Q: The target is a bacterial DUF1858 domain-containing protein: MKYTKETLIGEVLDNDGSLGKYFMDMGMHCLGCPAARGESIEEACQVHGVSCDDLLEKLNANTK

The starting antibody Fv, numbered sequentially along each chain, is: VH: EVQLVESGGGLVQPGGSLRLSCATSGYNPDVRYIHWVRQAPGKGLEWVASIHLVIGETNYNQRFKGRFTISLDKSKRTAYLQMNSLRAEDTAVYYCASEIKMTFAYWGQGTLVTVSS VL: DIQMTQSPSSLSASVGDRVTITCRASQSLYEYGLNLLHWYQQKPGKAPKVLISYADELESGVPSRFSGSGSGTDFTLTISSLQPEDFATYYCQHIGDNTVTFGQGTKVEIK

The two are predicted to dock like this:
């Protein structure tokens, strides 16, 4: 699966739960919460001040 | 390398107020939060509050019931802890710490607050 | 709210001893392949220092005699051969959505 800026965090984690560390490491304290799961990768990157392109590169390189 | 220096501790009477400062230096793009953690003499660590360095979202230990307020002045690279209605049980060393990747990676040396008549 | 209880509260040990410290959480700390439990060391008069992240990942610069294990609610910190500089207080920690919790601490003293 190829993730994009519009992909929801819940969709990423439902596809590959092993990617949780990438989200935790950028400052997300609860990945199972409805608010977090409904957040797009772009939204999460904006909230936490992380490069969305850099996160997407890591996710797509390490996904099943 | 991130460095944190707390200041503003001292002796204060019960019911008084005190503002602690946490001056930060050094750059690390992975720092996401500043936390305040306290430790009463001979006791364990107790989390007080956090502030998100990008969006300013705050969280508090409910034990303090709104008596403490964390804030951030980005231009001074300094976090603050405003403590009001102080009680004897608030006597402790107060640390600030930087959160990187879900751990408190950098800590200051602490500042002592003594609440006594 | 998550409560975390360490056992024992204190222990006495000799240099060279194997030491184990446990941390029990009131609910599972497992999320998406991670155990959200961290271990800290604090020497007298000093700020705490992180030893282990995510239950079992040794932090850079920490001696290999330290290790962490466990999952879910039950976690263990092990010091395989206690050294003089390891006499300290150890804390487990969890960072949750809006709360940070420390265990009450375990003091490791010279026998």
């Amino acid at each position: 699966m190829k993730y994009t800026k519009e992909t929801l965090i819940g969709e990423v984690l439902d596809n590959d739960g092993s990617l949780g560390k990438y989200f935790m490491d950028m400052g997300m304290h609860c990945l199972g919460c409805p608010a977090a799961r409904g957040e797009s990768i772009e939204e999460a990157c904006q909230v936490h001040g992380v490069s969305c392109d850099d996160l997407l590169e890591k996710l797509n390189a390490n996904t099943k | 390398e991130v460095q944190l220096v707390e200041s503003g501790g001292g002796l204060v009477q019960p019911g008084g107020s005190l503002r602690l400062s946490c001056a930060t230096s050094g750059y690390n793009p992975d720092v996401r939060y500043i936390h305040w953690v306290r430790q009463a003499p001979g006791k364990g660590l107790e989390w007080v509050a956090s502030i998100h360095l990008v969006i300013g979202e705050t969280n508090y230990n409910q034990r303090f019931k709104g008596r403490f307020t964390i804030s951030l002045d980005k231009s001074k690279r300094t976090a603050y802890l405003q403590m009001n209605s102080l009680r004897a049980e608030d006597t402790a060393v107060y640390y600030c710490a930087s959160e990187i990747k879900m751990t408190f990676a950098y800590w200051g040396q602490g500042t002592l607050v003594t609440v006594s008549s | 709210d998550i409560q975390m209880t360490q056992s024992p509260s204190s222990l006495s040990a000799s240099v060279g001893d194997r030491v184990t410290i446990t941390c029990r959480a009131s609910q599972s700390l497992y999320e998406y392949g991670l155990n959200l439990l961290h271990w800290y060391q604090q020497k007298p008069g000093k700020a705490p220092k992180v030893l282990i992240s995510y239950a079992d990942e040794l932090e850079s610069g920490v001696p290999s005699r330290f290790s962490g294990s466990g999952s879910g609610t039950d976690f263990t910190l092990t010091i395989s051969s206690l050294q003089p500089e390891d006499f300290a207080t150890y804390y487990c920690q969890h960072i949750g959505d809006n709360t940070v919790t420390f265990g009450q601490g375990t003091k490791v003293e010279i026998k």

A: All structures and outcomes here are computed predictions, untested by experiment.

Q: What does light Y32->I, in CDR-L1, do in the first round?

A: It is predicted to be deleterious. The tyrosine lies against target L13, G17 and L31 and hydrogen-bonds to R37. Isoleucine keeps only the leucine contacts, suggesting that tyrosine's reach and hydroxyl matter.

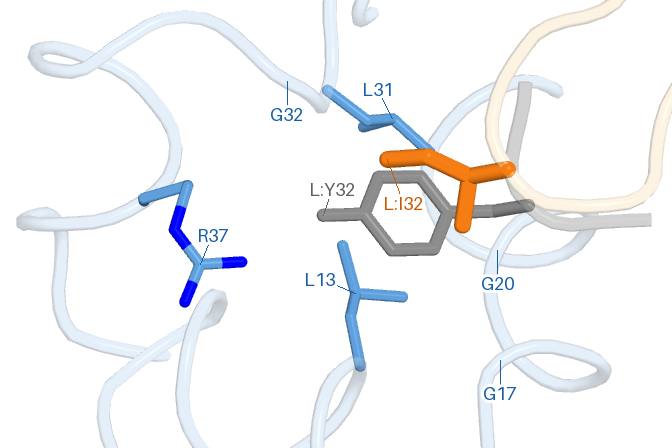
Light Y32->I near target L13, L31 and R37, with the old side chain gray, the new one orange and target residues blue. Only one of the repeated predictions is pictured each time, with dashes for its possible hydrogen bonds; some don't hold up in repeat predictions, and the text doesn't count them.

Q: And light I95->T, in CDR-L3?

A: Predicted binding is weaker. Threonine still touches target H29, but light E31 loses target M24 and L31, and light Y32 loses its bond to target R37. The larger, nonpolar isoleucine may help support CDR-L1.

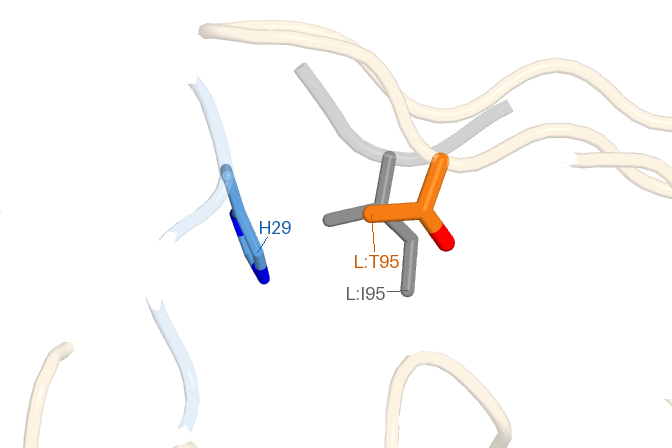
Light I95->T beside target H29.

Q: What about light Y32->W / light E57->S, in CDR-L1 and CDR-L2?

A: The predicted effect is negative. Tryptophan reaches target M24 but gives up G17 and R37, while light E31 and L34 lose M24, perhaps displaced by the bigger ring. Serine drops a marginal contact with target K21.

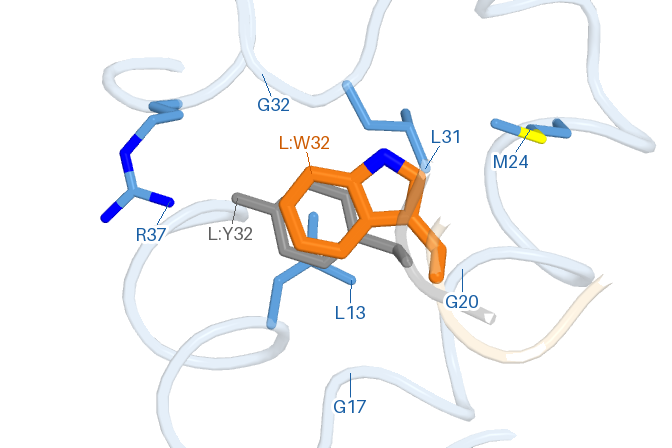
Light Y32->W near target L13, M24, L31 and R37.

Q: How does heavy V54->I / light G33->E, in CDR-H2 and CDR-L1, fare?

A: The pair is predicted to be beneficial, and both edits enter the best design so far. Heavy position 54 shifts its contact from target G49 to H48. Where glycine only grazes target G17, glutamate rests against G17 and S18 and hydrogen-bonds to the S18 backbone. This may outweigh repulsion from nearby target D16 and the contacts light E31 loses, though either edit could be responsible.

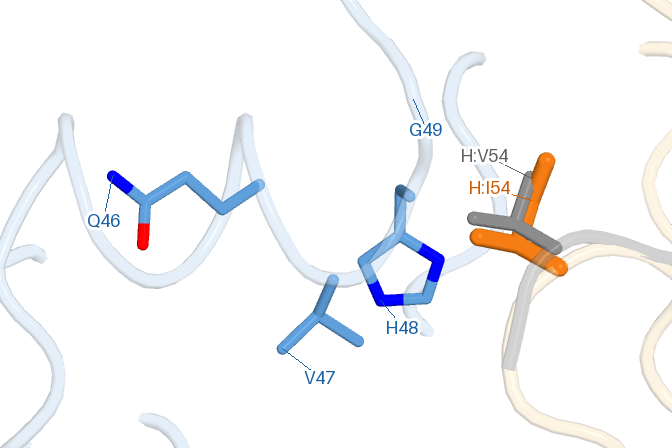
Heavy V54->I near target V47, H48 and G49.

Q: From there, what does heavy Y33->W, in CDR-H1, do alongside light E57->D?

A: This is expected to be a weaker binder. Tryptophan keeps tyrosine's bond to the target G27 backbone and adds one to H29, but no longer packs against G27. Light E57 forms a salt bridge with target K21 in the best design so far, and the shorter aspartate loses it.

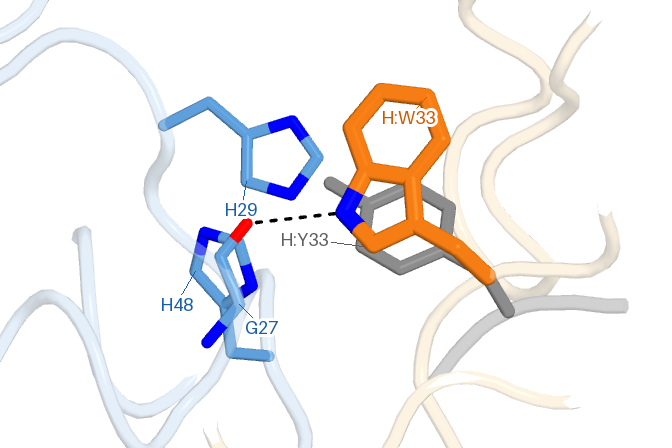
Heavy Y33->W near target G27, H29 and H48.

Q: And heavy R32->L / light D97->V, in CDR-H1 and CDR-L3?

A: Together they are predicted to be harmful. Leucine still touches target M26 and H48 but cannot donate arginine's hydrogen bonds to their backbones, a plausible cost. Valine contacts target C30 as aspartate does.

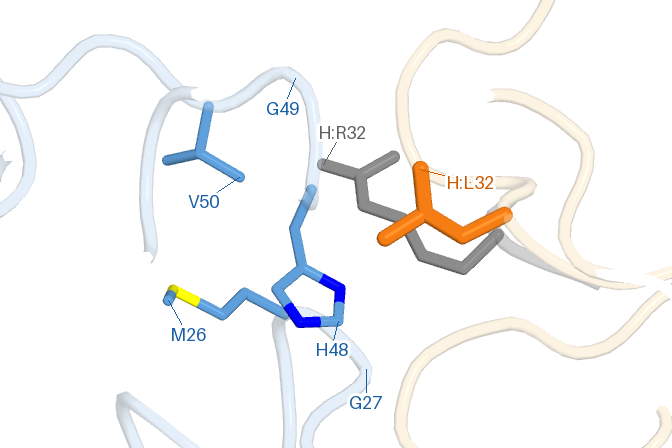
Heavy R32->L near target M26 and H48.

Q: What happens with heavy E99->A / light L34->I, in CDR-H3 and CDR-L1?

A: Predicted binding is far weaker. Beforehand, heavy E99 hydrogen-bonds to target H29, and light L34 covers target K21 and M24. The variant cannot be placed reliably on the target, so there are no new contacts to interpret.

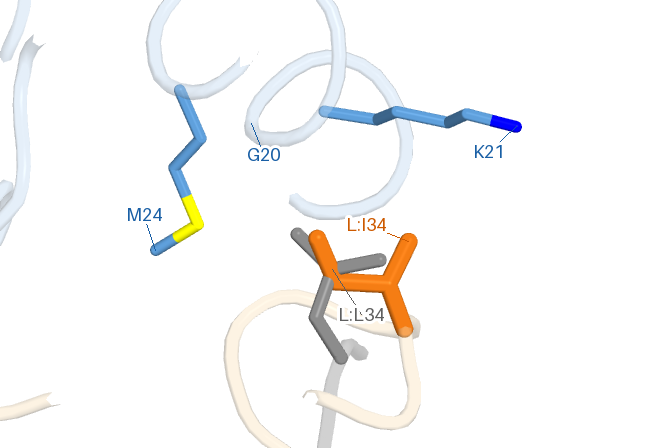
Light L34->I near target G20, K21 and M24.

Q: What about heavy A105->D, in CDR-H3, with the reversion light E33->G?

A: The predicted effect is strongly negative. Glycine gives up glutamate's hold on target G17 and S18, which fits a useful role for light E33. Neither residue at heavy 105 contacts the target consistently, but the added charge could act indirectly.

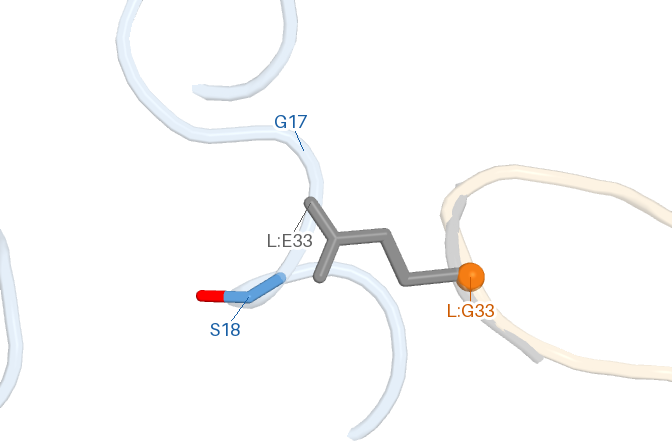
Light E33->G beside target G17 and S18.

Q: How does the round with heavy Y33->F / light L34->I go?

A: It is predicted to be deleterious. Both positions keep their packing partners, but phenylalanine lacks the hydroxyl for bonding to the target G27 backbone, and CDR-L1 loses its bonds to target R37 and S18. Since light I34 allows a defined complex here, heavy E99->A is the likelier cause of the earlier large drop.

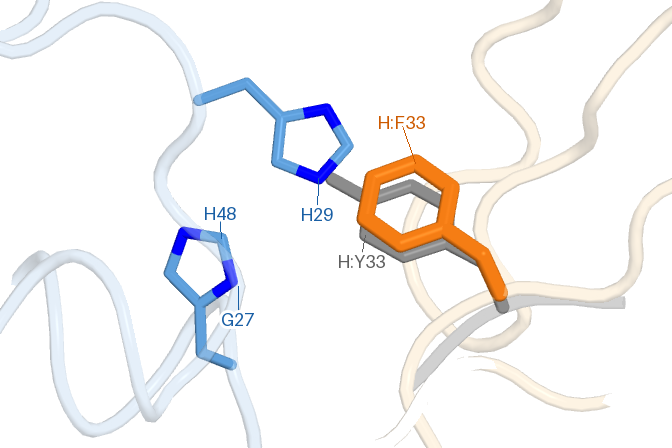
Heavy Y33->F near target G27 and H29.

Q: And light Y32->F / light Y54->F, in CDR-L1 and CDR-L2?

A: A weaker binder is expected. Both rings still lie against the target, but removing the hydroxyls removes hydrogen bonds to target R37 and D25, respectively. The salt bridge to target K21 also goes. Aromatic packing alone seems insufficient at one or both positions.

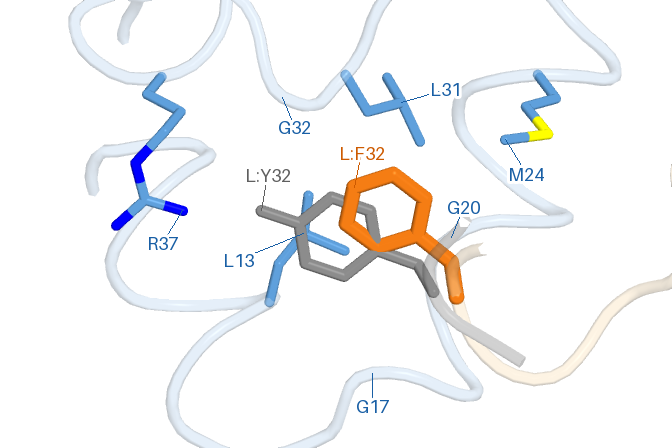
Light Y32->F near target L13, M24, L31 and R37.

Q: What do the adjacent edits heavy R32->P / heavy Y33->D do?

A: They are predicted to be very harmful. Proline loses target M26 and H48, while aspartate loses G27 and hardly reaches H29. Neither side chain can donate the old hydrogen bonds to the target backbone, and proline may also reshape the loop.

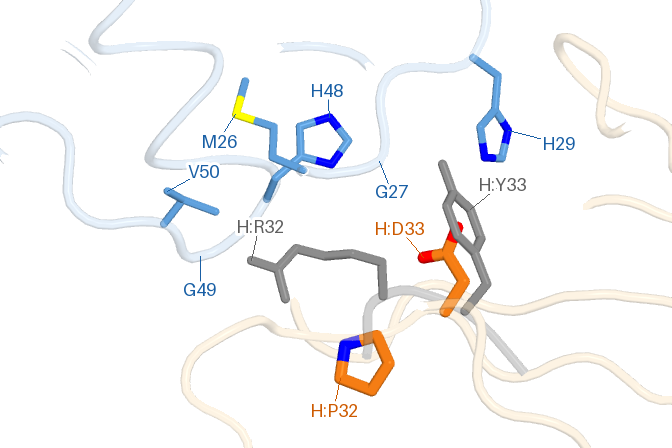
Heavy R32->P / heavy Y33->D near target M26, G27, H29 and H48.

Q: What about light Y32->L / light I95->L?

A: Predicted binding is much weaker. Light L32 keeps target L13 and L31 but loses G17 and R37. Light L95 still meets target H29, while light D97 trades its contact with target C30 for a backbone bond to H29. Disturbing two loops may explain the size of the drop.

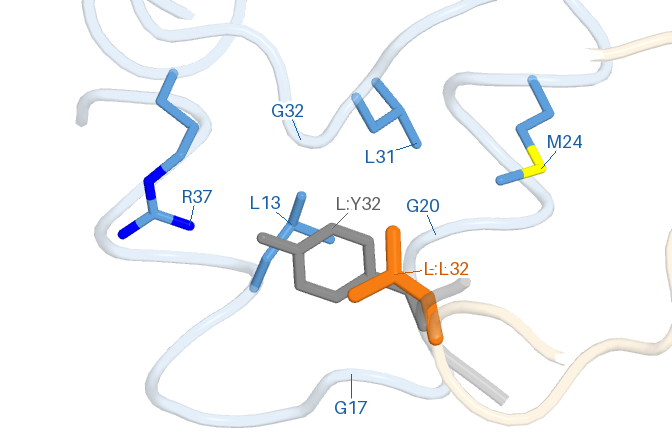
Light Y32->L near target L13, L31 and R37.

Q: And heavy H52->L / light E57->L, in CDR-H2 and CDR-L2?

A: The predicted effect is positive, and both edits are carried forward. Heavy L52 sits against target H48 without histidine's hydrogen bond, and light L57 gives up the salt bridge to target K21. Meanwhile heavy I54 gains target V47 and G49, and light E31 regains target M24. Better nonpolar packing may more than repay the two polar losses.

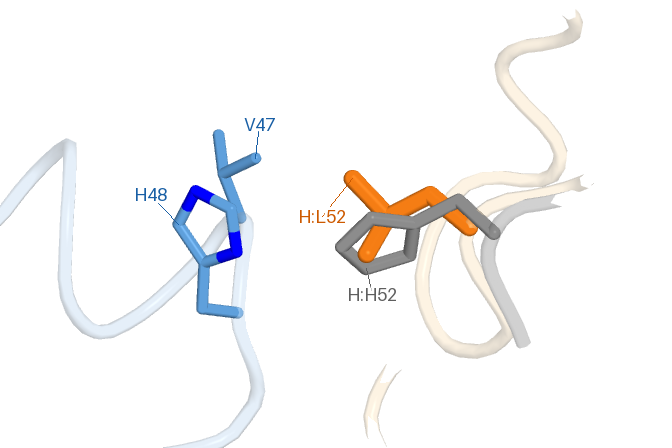
Heavy H52->L beside target V47 and H48.

Q: At those same positions, what does heavy L52->D / light L57->A do?

A: This is expected to be a far weaker binder. Aspartate only brushes target H48, heavy I54 loses target V47 and G49, and alanine has no lasting contact. A short, charged side chain probably suits this patch poorly.

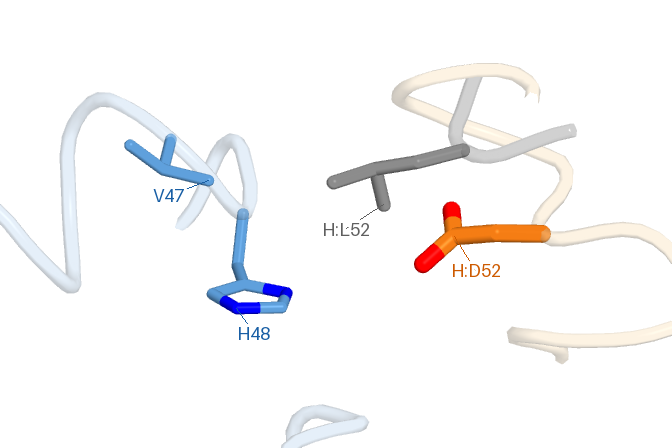
Heavy L52->D beside target V47 and H48.

Q: How does heavy R32->Y / light I95->T fare?

A: It is predicted to be strongly deleterious. Tyrosine adds a contact with target V50 but loses the backbone bonds to M26 and H48. Threonine keeps target H29, while light E31 again loses its contacts. Light I95->T is unfavorable alone in the starting design, so both edits may contribute.

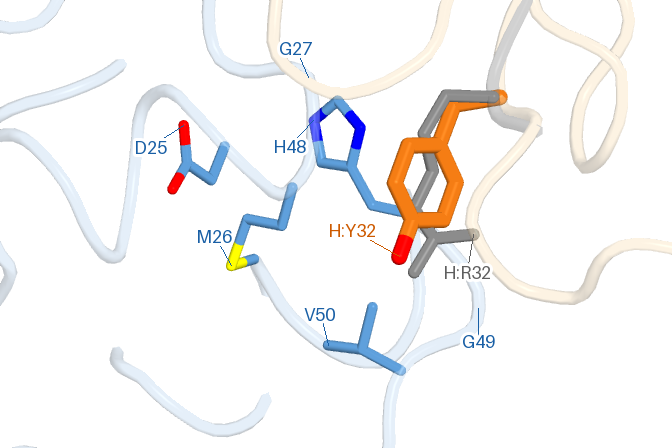
Heavy R32->Y near target M26, H48 and V50.

Q: What about light I95->Q alone?

A: Predicted binding is weaker. Glutamine keeps the contact with target H29 and adds a hydrogen bond to it, yet light E31 loses target M24 and L31, and heavy I54 loses target H48. An extra bond apparently does not replace isoleucine's fit.

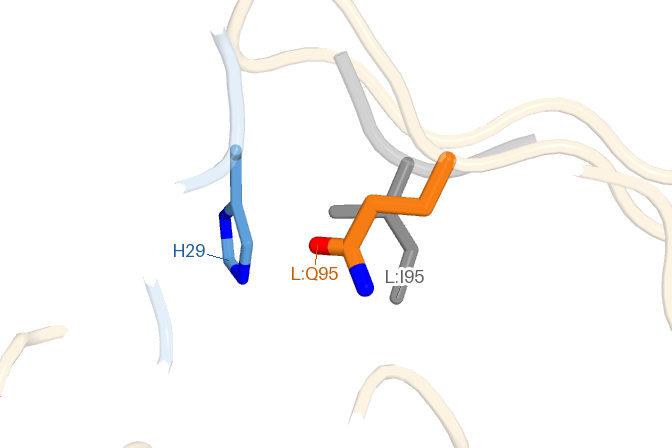
Light I95->Q beside target H29.

Q: And heavy R32->K?

A: It is predicted to be helpful and is kept. Lysine retains the positive charge, the packing against target M26 and the bond to the H48 backbone, but loses the M26 bond and H48 packing. These contacts do not explain the gain.

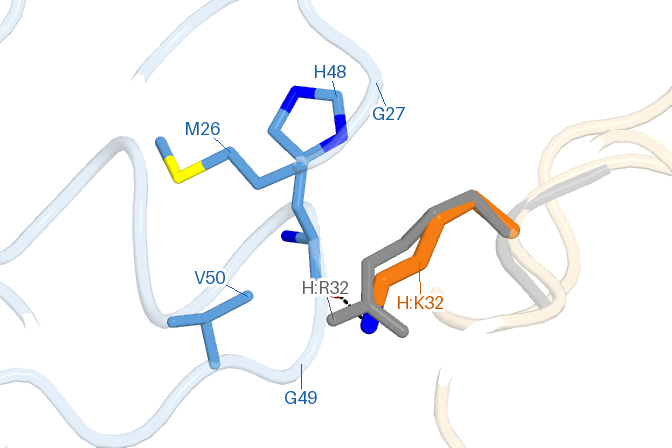
Heavy R32->K near target M26 and H48.

Q: Which design is best overall?

A: The one carrying heavy R32->K / heavy H52->L / heavy V54->I / light G33->E / light E57->L. Its interface is modelled with confidence, and it is expected to be a far stronger binder than the start: VH: EVQLVESGGGLVQPGGSLRLSCATSGYNPDVKYIHWVRQAPGKGLEWVASILLIIGETNYNQRFKGRFTISLDKSKRTAYLQMNSLRAEDTAVYYCASEIKMTFAYWGQGTLVTVSS VL: DIQMTQSPSSLSASVGDRVTITCRASQSLYEYELNLLHWYQQKPGKAPKVLISYADLLESGVPSRFSGSGSGTDFTLTISSLQPEDFATYYCQHIGDNTVTFGQGTKVEIK

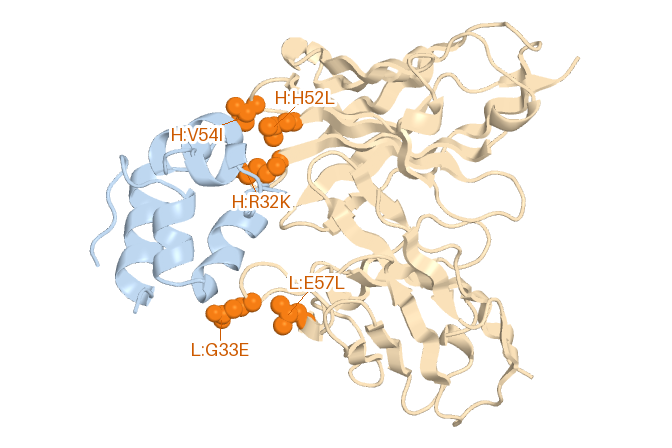
The final complex, with the target pale blue, the binder pale orange and side chains that differ from the start as orange spheres.

Q: What does this target want from a binder?

A: The predictions favor surrounding target H29 with a tyrosine at heavy 33 that also bonds to the target G27 backbone, a hydrogen-bonding glutamate at heavy 99 and isoleucine at light 95. They favor a flexible, positive donor at heavy 32, lysine over arginine, and nonpolar heavy L52 and I54 against target V47 to G49.

On the light chain, they favor tyrosines at 32 and 54, which combine packing with bonds to target R37 and D25, glutamate at 33 reaching target S18, and leucine at 34 over target K21 and M24. The salt bridge from light 57 appears dispensable. Many of these preferences rest on paired edits and are less certain individually.

The predictions argue against removing those tyrosine hydroxyls, enlarging light Y32 or heavy Y33 to tryptophan, placing aspartate at heavy 33 or 52, making light 95 polar, and giving up the bond from heavy 32 to the target backbone.